Target, a DUF4286 domain-containing protein from Cytophagales: MVVYNVTMNVDSGIEKDWFQWMKDIHIKNVIETGYFVDCKVFQLISDEPQGTTYAFQYFADAYEDVLKYQEEHGARLQMEVVSRYGDKVMSFRTMLEQVHQHIG

Starting design, an 83-residue minibinder: DEFLKSVLNIDYFEEFSKIKTEKDLEEAFEEAVELFIEALEEILEDEGLSEKEKRDLIAKLINNFMDGFSSFLVFRRRIREAQ

The site centers on a target strand running from Met90 to Glu97, which mixes hydrophobic side chains (Met90, Phe92, Met95) with charged ones (Arg93, Glu97). The binder's fourth helix lies along it, reaching target Asp87 in a loop at one end and the helical target residues Tyr63 and Leu67 at the other. Binder Asp11, in a loop, and Phe13, in helix 2, also meet target Arg93.

All structures and binding effects here come from computation, not experiment. Each mutant is built on the current lead, initially the starting design, and compared with it. Mutations always refer to the binder.

## Mutant 1: p.Met66Phe

Met66, in helix 4, rests against target Phe92. Replacing it with phenylalanine is computed to be unfavorable, and no reliable binding pose emerges. A rigid ring may fit poorly where flexible methionine can adapt.

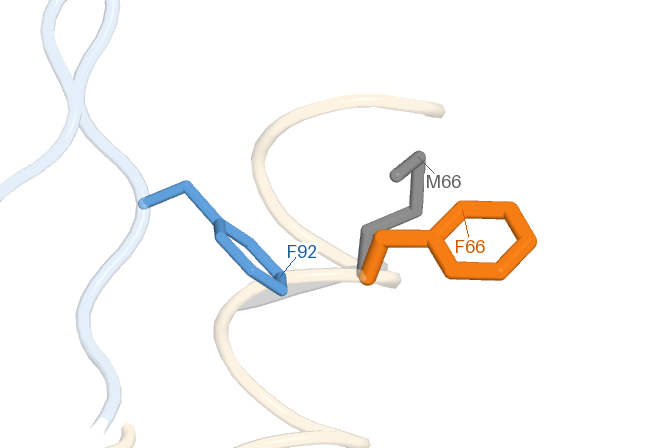
p.Met66Phe on the lead's pose beside target Phe92, with the old side chain gray, the new one orange and the target blue. Dashes in these pictures mark polar contacts in a single prediction; some don't hold up in repeat predictions, and the text doesn't count them.

## Mutant 2: p.Asp11Asn + p.Phe13Ile

Asp11 forms a salt bridge with target Arg93, while Phe13 packs against target Tyr4, Gln70 and Arg93. The pair is predicted to be deleterious, and the binder's placement becomes uncertain. A charge and an aromatic ring leave the same arginine together, so either loss could be responsible.

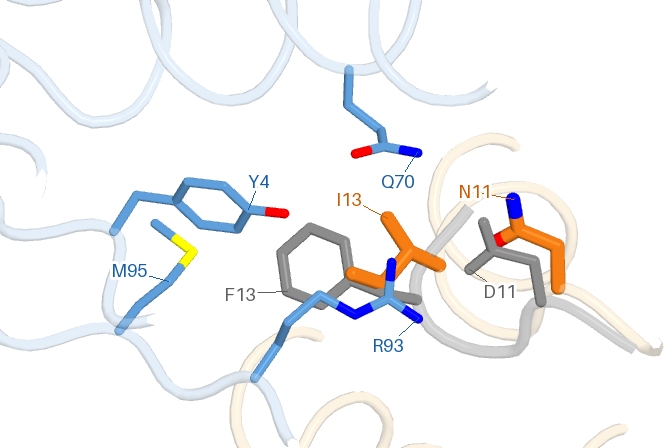
p.Asp11Asn + p.Phe13Ile on the lead's pose, with target Tyr4, Gln70, Arg93 and Met95.

## Mutant 3: p.Asp67Ser + p.Phe75His

In helix 4, Asp67 touches target Phe92 and holds target Arg93 through both a salt bridge and a hydrogen bond to its backbone. Phe75 lies against target Leu67. This mutant scores far below the current lead and yields no dependable complex. Serine cannot supply the charge, and histidine is a more polar partner for leucine; both may contribute.

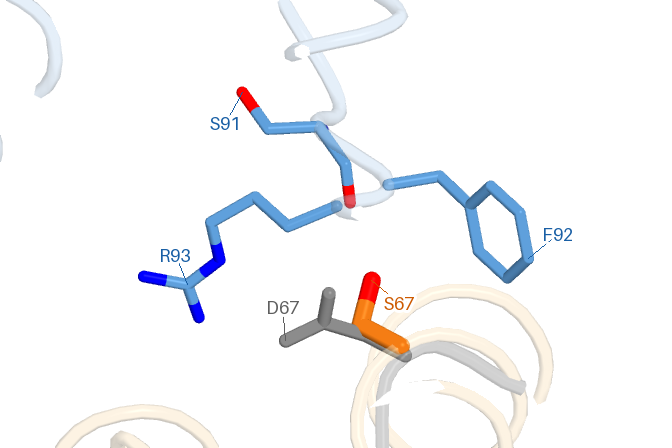
p.Asp67Ser on the lead's pose, with target Ser91, Phe92 and Arg93.

## Mutant 4: p.Glu14Tyr + p.Asp67Tyr

Glu14, in helix 2, only grazes target Gln70 and Ala75, whereas Asp67 engages target Phe92 and Arg93. Two tyrosines are predicted to be severely damaging, leaving the pose in doubt. Loss of the aspartate's salt bridge is again a plausible cause, though neither mutant isolates it.

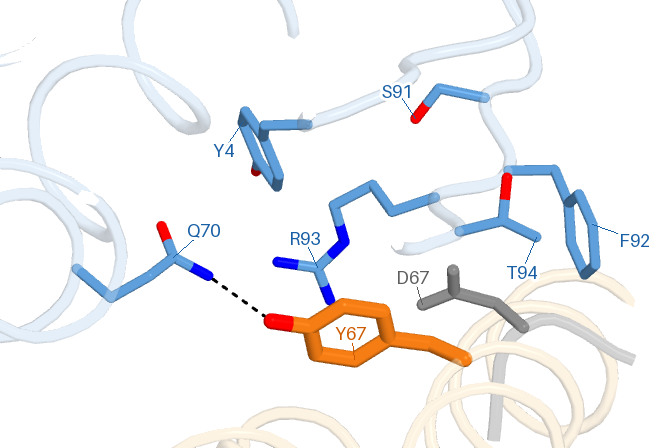
p.Asp67Tyr among target Tyr4, Gln70 and Ser91 through Thr94.

## Mutant 5: p.Phe13His

Phe13 now changes alone, in its seat against target Tyr4, Gln70 and Arg93. Histidine is computed to be unfavorable, and the binder cannot be placed with confidence. A ring alone seems insufficient; phenylalanine's larger, less polar face probably suits this patch better.

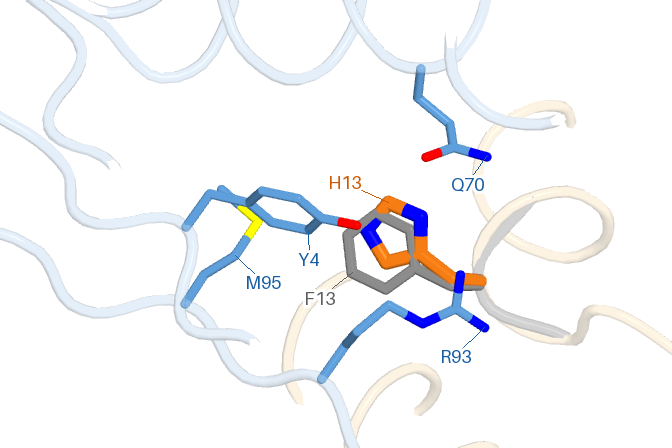
p.Phe13His on the lead's pose, with target Tyr4, Gln70, Arg93 and Met95.

## Mutant 6: p.Ala59Ile + p.Arg78Ile

Toward opposite ends of helix 4, Ala59 brushes target Met90 and Arg78 leans on target Tyr63. The two isoleucines are predicted to be strongly beneficial, and this mutant becomes the current lead.

Ile78 packs against target Tyr63, Leu67 and Met95, while Ile59 just reaches target Gln50. Binder Asn63 loses its hydrogen bond to the backbone of target Ser91, and binder Arg77 its salt bridge to target Glu97. The contacts suggest that Ile78 suits a hydrophobic patch, but the gain belongs to the pair.

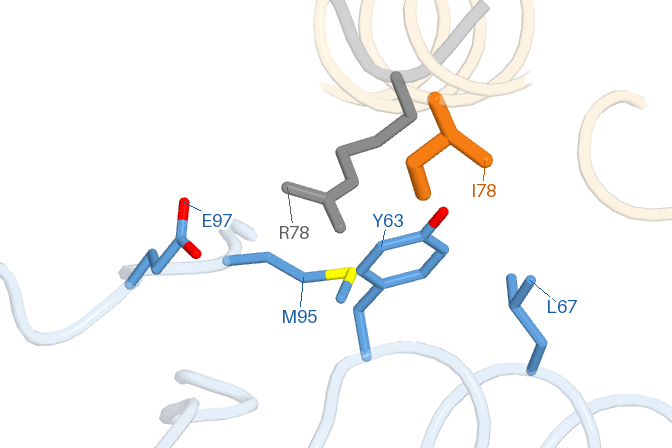
p.Arg78Ile with target Tyr63, Leu67, Met95 and Glu97.

## Mutant 7: p.Val74Glu

Val74, a helical turn from binder Ile78, sits on target Met95. With glutamate there, the design scores far below the current lead and has no trustworthy pose. The likely cost is pressing a charge against a nonpolar surface.

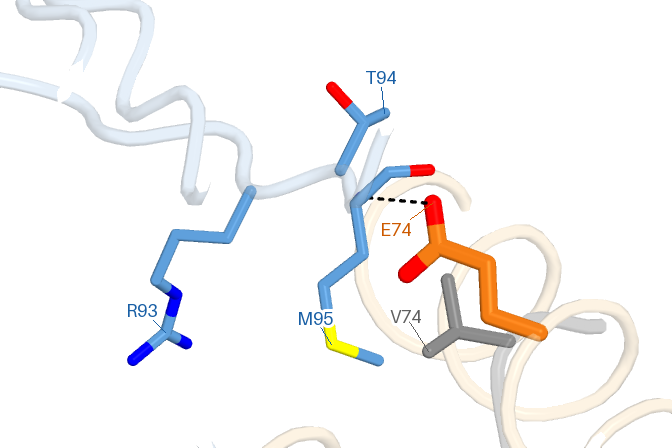
p.Val74Glu with target Arg93, Thr94 and Met95.

## Mutant 8: p.Asp56Arg

Asp56, early in helix 4, makes glancing contact with target Gln50. Reversing its charge is predicted to be deleterious. Arg56 does form a salt bridge with target Asp87, but at the far end binder Glu81 comes close to target Glu97. That repulsion may outweigh the new pairing.

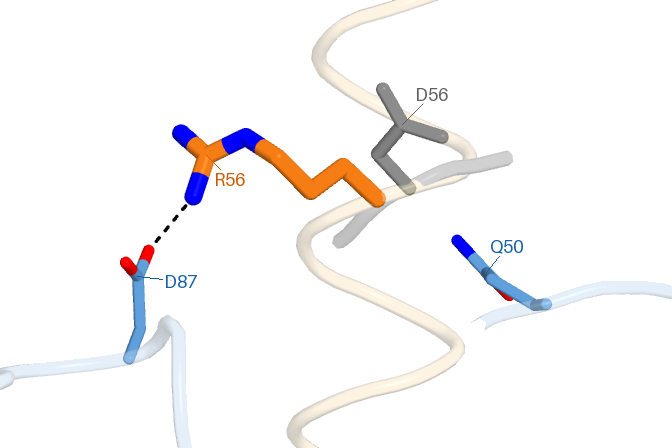
p.Asp56Arg with target Gln50 and Asp87.

## Mutant 9: p.Asn63Phe

In the current lead, Asn63 of helix 4 packs only against target Met90. Phenylalanine is computed to be highly favorable and is carried forward with both isoleucines.

The ring spreads across target Asn9, Met90, Ser91 and Phe92, probably burying surface that the small, polar asparagine leaves open. Binder Ile59 now reaches target Met90 and binder Arg77 regains its salt bridge with target Glu97, although binder Ser70 slips off target Phe92.

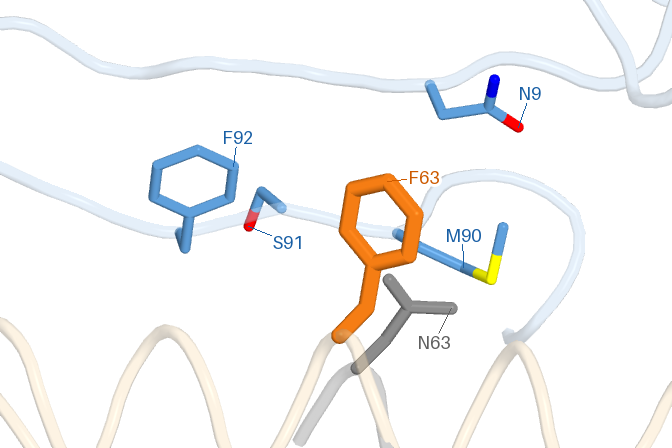
p.Asn63Phe with target Asn9, Met90, Ser91 and Phe92.

## Mutant 10: p.Ser70Lys

Ser70, midway along helix 4, hydrogen-bonds to the backbone of target Arg93. Lysine is predicted to be neutral, so the lead stands. Lys70 lies against target Thr94 instead, binder Ile59 picks up target Pro49, and the bridge from binder Arg77 to target Glu97 disappears. Gains and losses may roughly cancel.

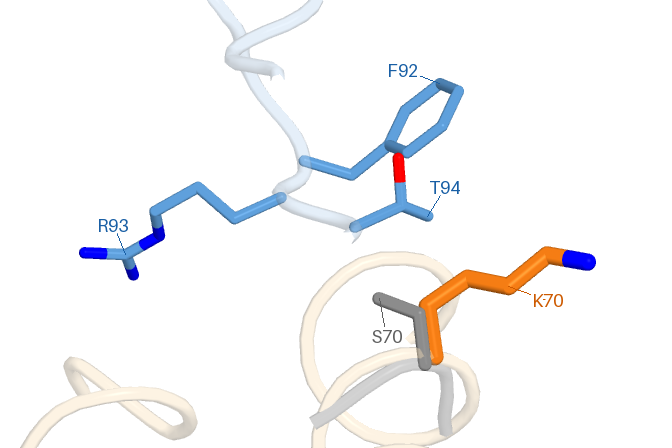
p.Ser70Lys with target Phe92, Arg93 and Thr94.

## Mutant 11: p.Glu81Ser

Near the binder's C-terminus, Glu81 skims target Tyr63. Serine is predicted to be tolerated, with no gain, and is not kept. It makes no persistent target contact, suggesting that the glutamate contributes little.

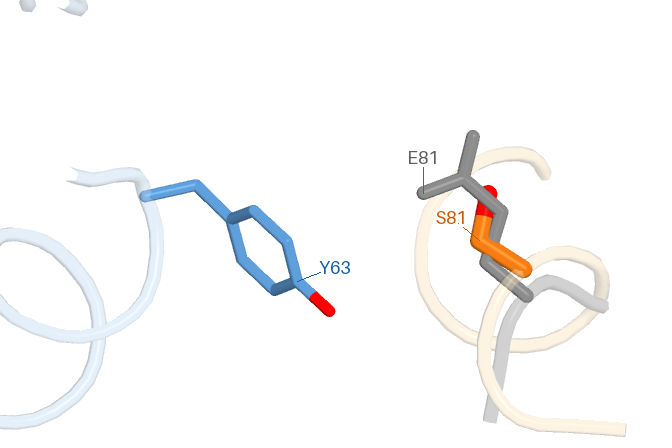
p.Glu81Ser near target Tyr63.

## Mutant 12: p.Lys60Gln + p.Phe63Leu

Lys60, in helix 4, packs against target Asp87 and Met90 and forms a salt bridge with the aspartate. Phe63 covers target Asn9 and Met90 through Phe92. Together the mutations are computed to be highly unfavorable.

Gln60 has only faint contact with target Gln50, Asp87 and Met90, and Leu63 retains just target Asn9 and Met90. Binder Ile59 leaves target Met90, while binder Asp67 and Ser70 gain packing on target Ser91 and Phe92, respectively. Removing a charge pair and a ring together probably loosens this end of the helix.

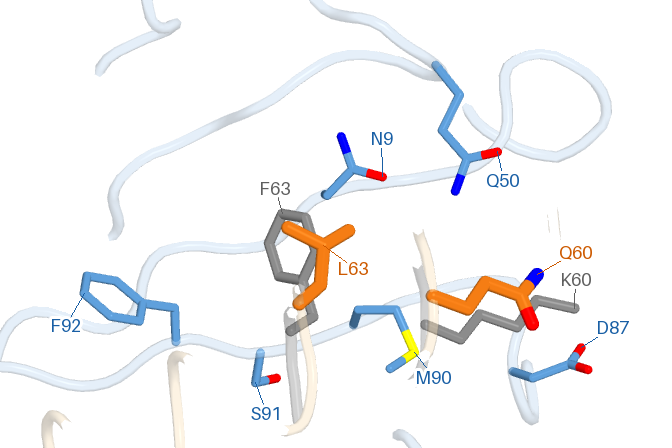
p.Lys60Gln + p.Phe63Leu with target Asn9, Gln50, Asp87 and Met90 through Phe92.

## Mutant 13: p.Glu14Tyr

In the current lead, Glu14 hydrogen-bonds to target Gln70 and rests on target Ala75. The tyrosine mutant scores below that lead. Tyr14 keeps the alanine contact but loses the hydrogen bond, a plausible source of the cost. Packing also lapses between binder Ile59 and target Met90, and between binder Lys60 and target Asp87.

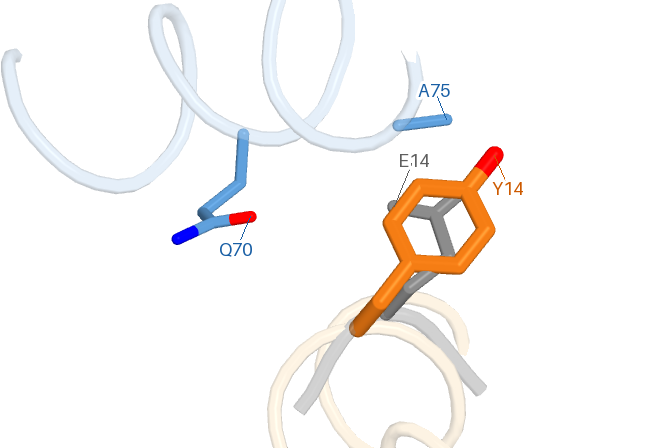
p.Glu14Tyr with target Gln70 and Ala75.

## Mutant 14: p.Glu14Phe + p.Glu81Met

Hydrophobic residues replace Glu14, which meets target Gln70 and Ala75, and Glu81, at the fringe of target Tyr63. The combination is predicted to be severely damaging, with no convincing pose. Phenylalanine cannot make the glutamate's hydrogen bond, which fits the tyrosine result, but the methionine's share is unknown.

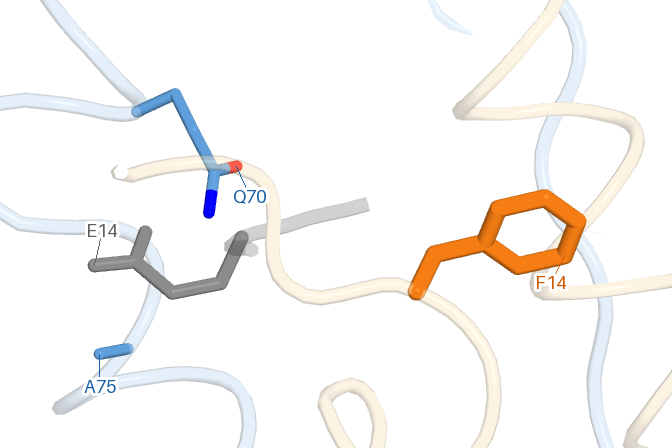
p.Glu14Phe on the lead's pose, with target Gln70 and Ala75.

## Mutant 15: p.Phe63Leu + p.Met66Leu

Phe63 spans target Asn9 and Met90 through Phe92, and Met66 also touches target Phe92. The double leucine scores about level with the current lead and is not adopted.

Leu63 holds target Asn9 and Met90, and Leu66 keeps target Phe92. Binder Leu8, Asp56 and Ile59 gain packing on target Met90, Gln50 and Pro49, respectively, while binder Ile59, Lys60 and Val74 lose it on target Met90, Asp87 and Met95. This points to p.Lys60Gln as the main cost in mutant 12, unless Leu66 compensates for Leu63 here.

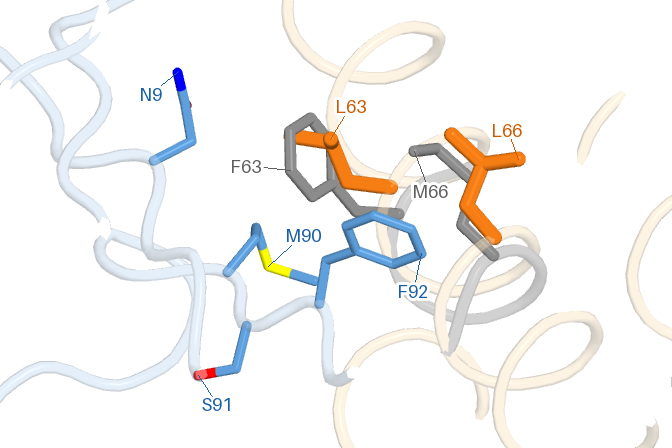
p.Phe63Leu + p.Met66Leu with target Asn9, Met90, Ser91 and Phe92.

## Mutant 16: p.Phe63Thr + p.Glu81Phe

Phe63 lies over target Asn9 and Met90 through Phe92, while Glu81 hardly reaches target Tyr63. This pair is predicted to be strongly deleterious, and the binding pose is unresolved. Threonine is probably too small and polar to stand in for the ring, though Phe81 may also carry a cost.

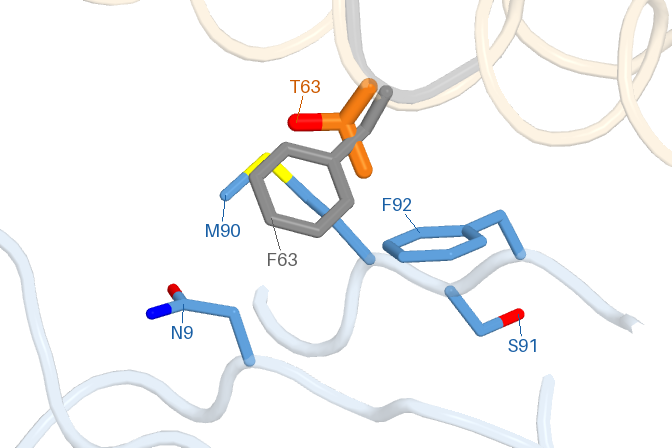
p.Phe63Thr on the lead's pose, with target Asn9, Met90, Ser91 and Phe92.

## Mutant 17: p.Asp11Asn

Asp11, the loop partner of target Arg93, becomes an amide of similar shape. The change is computed to be unfavorable. Asn11 still hydrogen-bonds to the arginine but cannot form a salt bridge, suggesting that the charge itself matters.

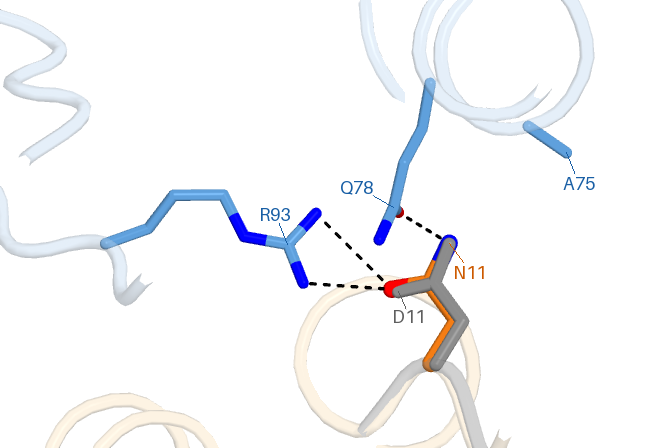
p.Asp11Asn with target Ala75, Gln78 and Arg93.

## Mutant 18: p.Glu81Asp

Glu81, in light contact with target Tyr63, is shortened but keeps its charge. Aspartate is predicted to be neutral, and the lead is unchanged. Its contact with the tyrosine is just as marginal, consistent with a peripheral position.

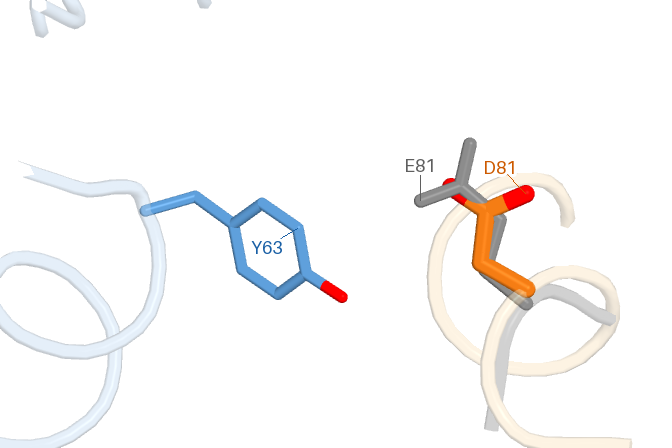
p.Glu81Asp near target Tyr63.

## Mutant 19: p.Asp56Leu

Asp56 sits at the edge of target Gln50. Leucine scores about the same as the current lead and is not retained. Leu56 packs against that glutamine as binder Ile59 lets go of it, so one contact seems to replace another.

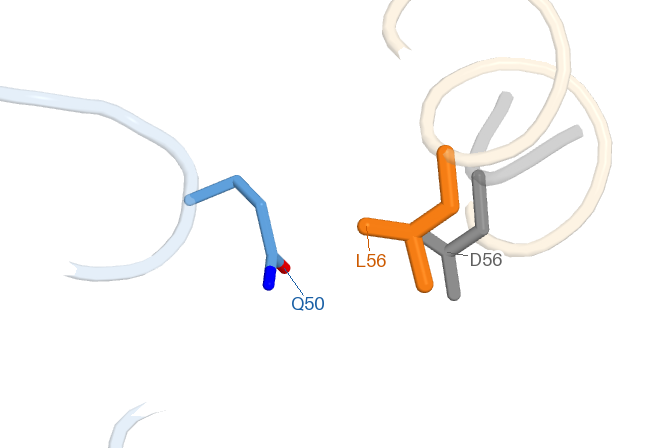
p.Asp56Leu with target Gln50.

## Final design

The best design overall is mutant 9, carrying p.Ala59Ile + p.Asn63Phe + p.Arg78Ile. It scores far above the starting design, and its interface is predicted with confidence.

Final sequence: DEFLKSVLNIDYFEEFSKIKTEKDLEEAFEEAVELFIEALEEILEDEGLSEKEKRDLIIKLIFNFMDGFSSFLVFRRIIREAQ

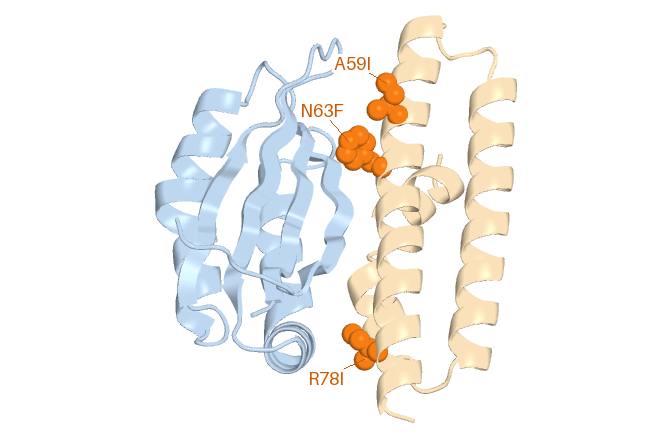
The final complex, with the target pale blue, the binder pale orange and the side chains that differ from the start as orange spheres.

## What the predictions favor

The predictions favor a helix that lays hydrophobic side chains along the target strand. Binder position 63 prefers a large nonpolar residue over target Met90: phenylalanine, or leucine when paired with Leu66. At the other end, binder Val74, Phe75 and Ile78 cover target Met95, Leu67 and Tyr63, with the benefit of Ile78 seen only alongside Ile59. From helix 2, binder Phe13 adds a hydrophobic ring against target Tyr4.

Around this packing, the favored design matches the target's polar groups. Binder Asp11 and Asp67 pair with target Arg93, binder Lys60 with target Asp87, and binder Glu14 with target Gln70, although positions 60 and 67 are tested only in double mutants. Binder positions 56, 70 and 81 accept some substitutions without gain.

The binder changes to avoid, by these predictions, are an acid at 74, histidine at 13, phenylalanine at 66, an aromatic ring at 14, arginine at 56, a small polar residue at 63, and removal of the charges facing target Arg93 and Asp87.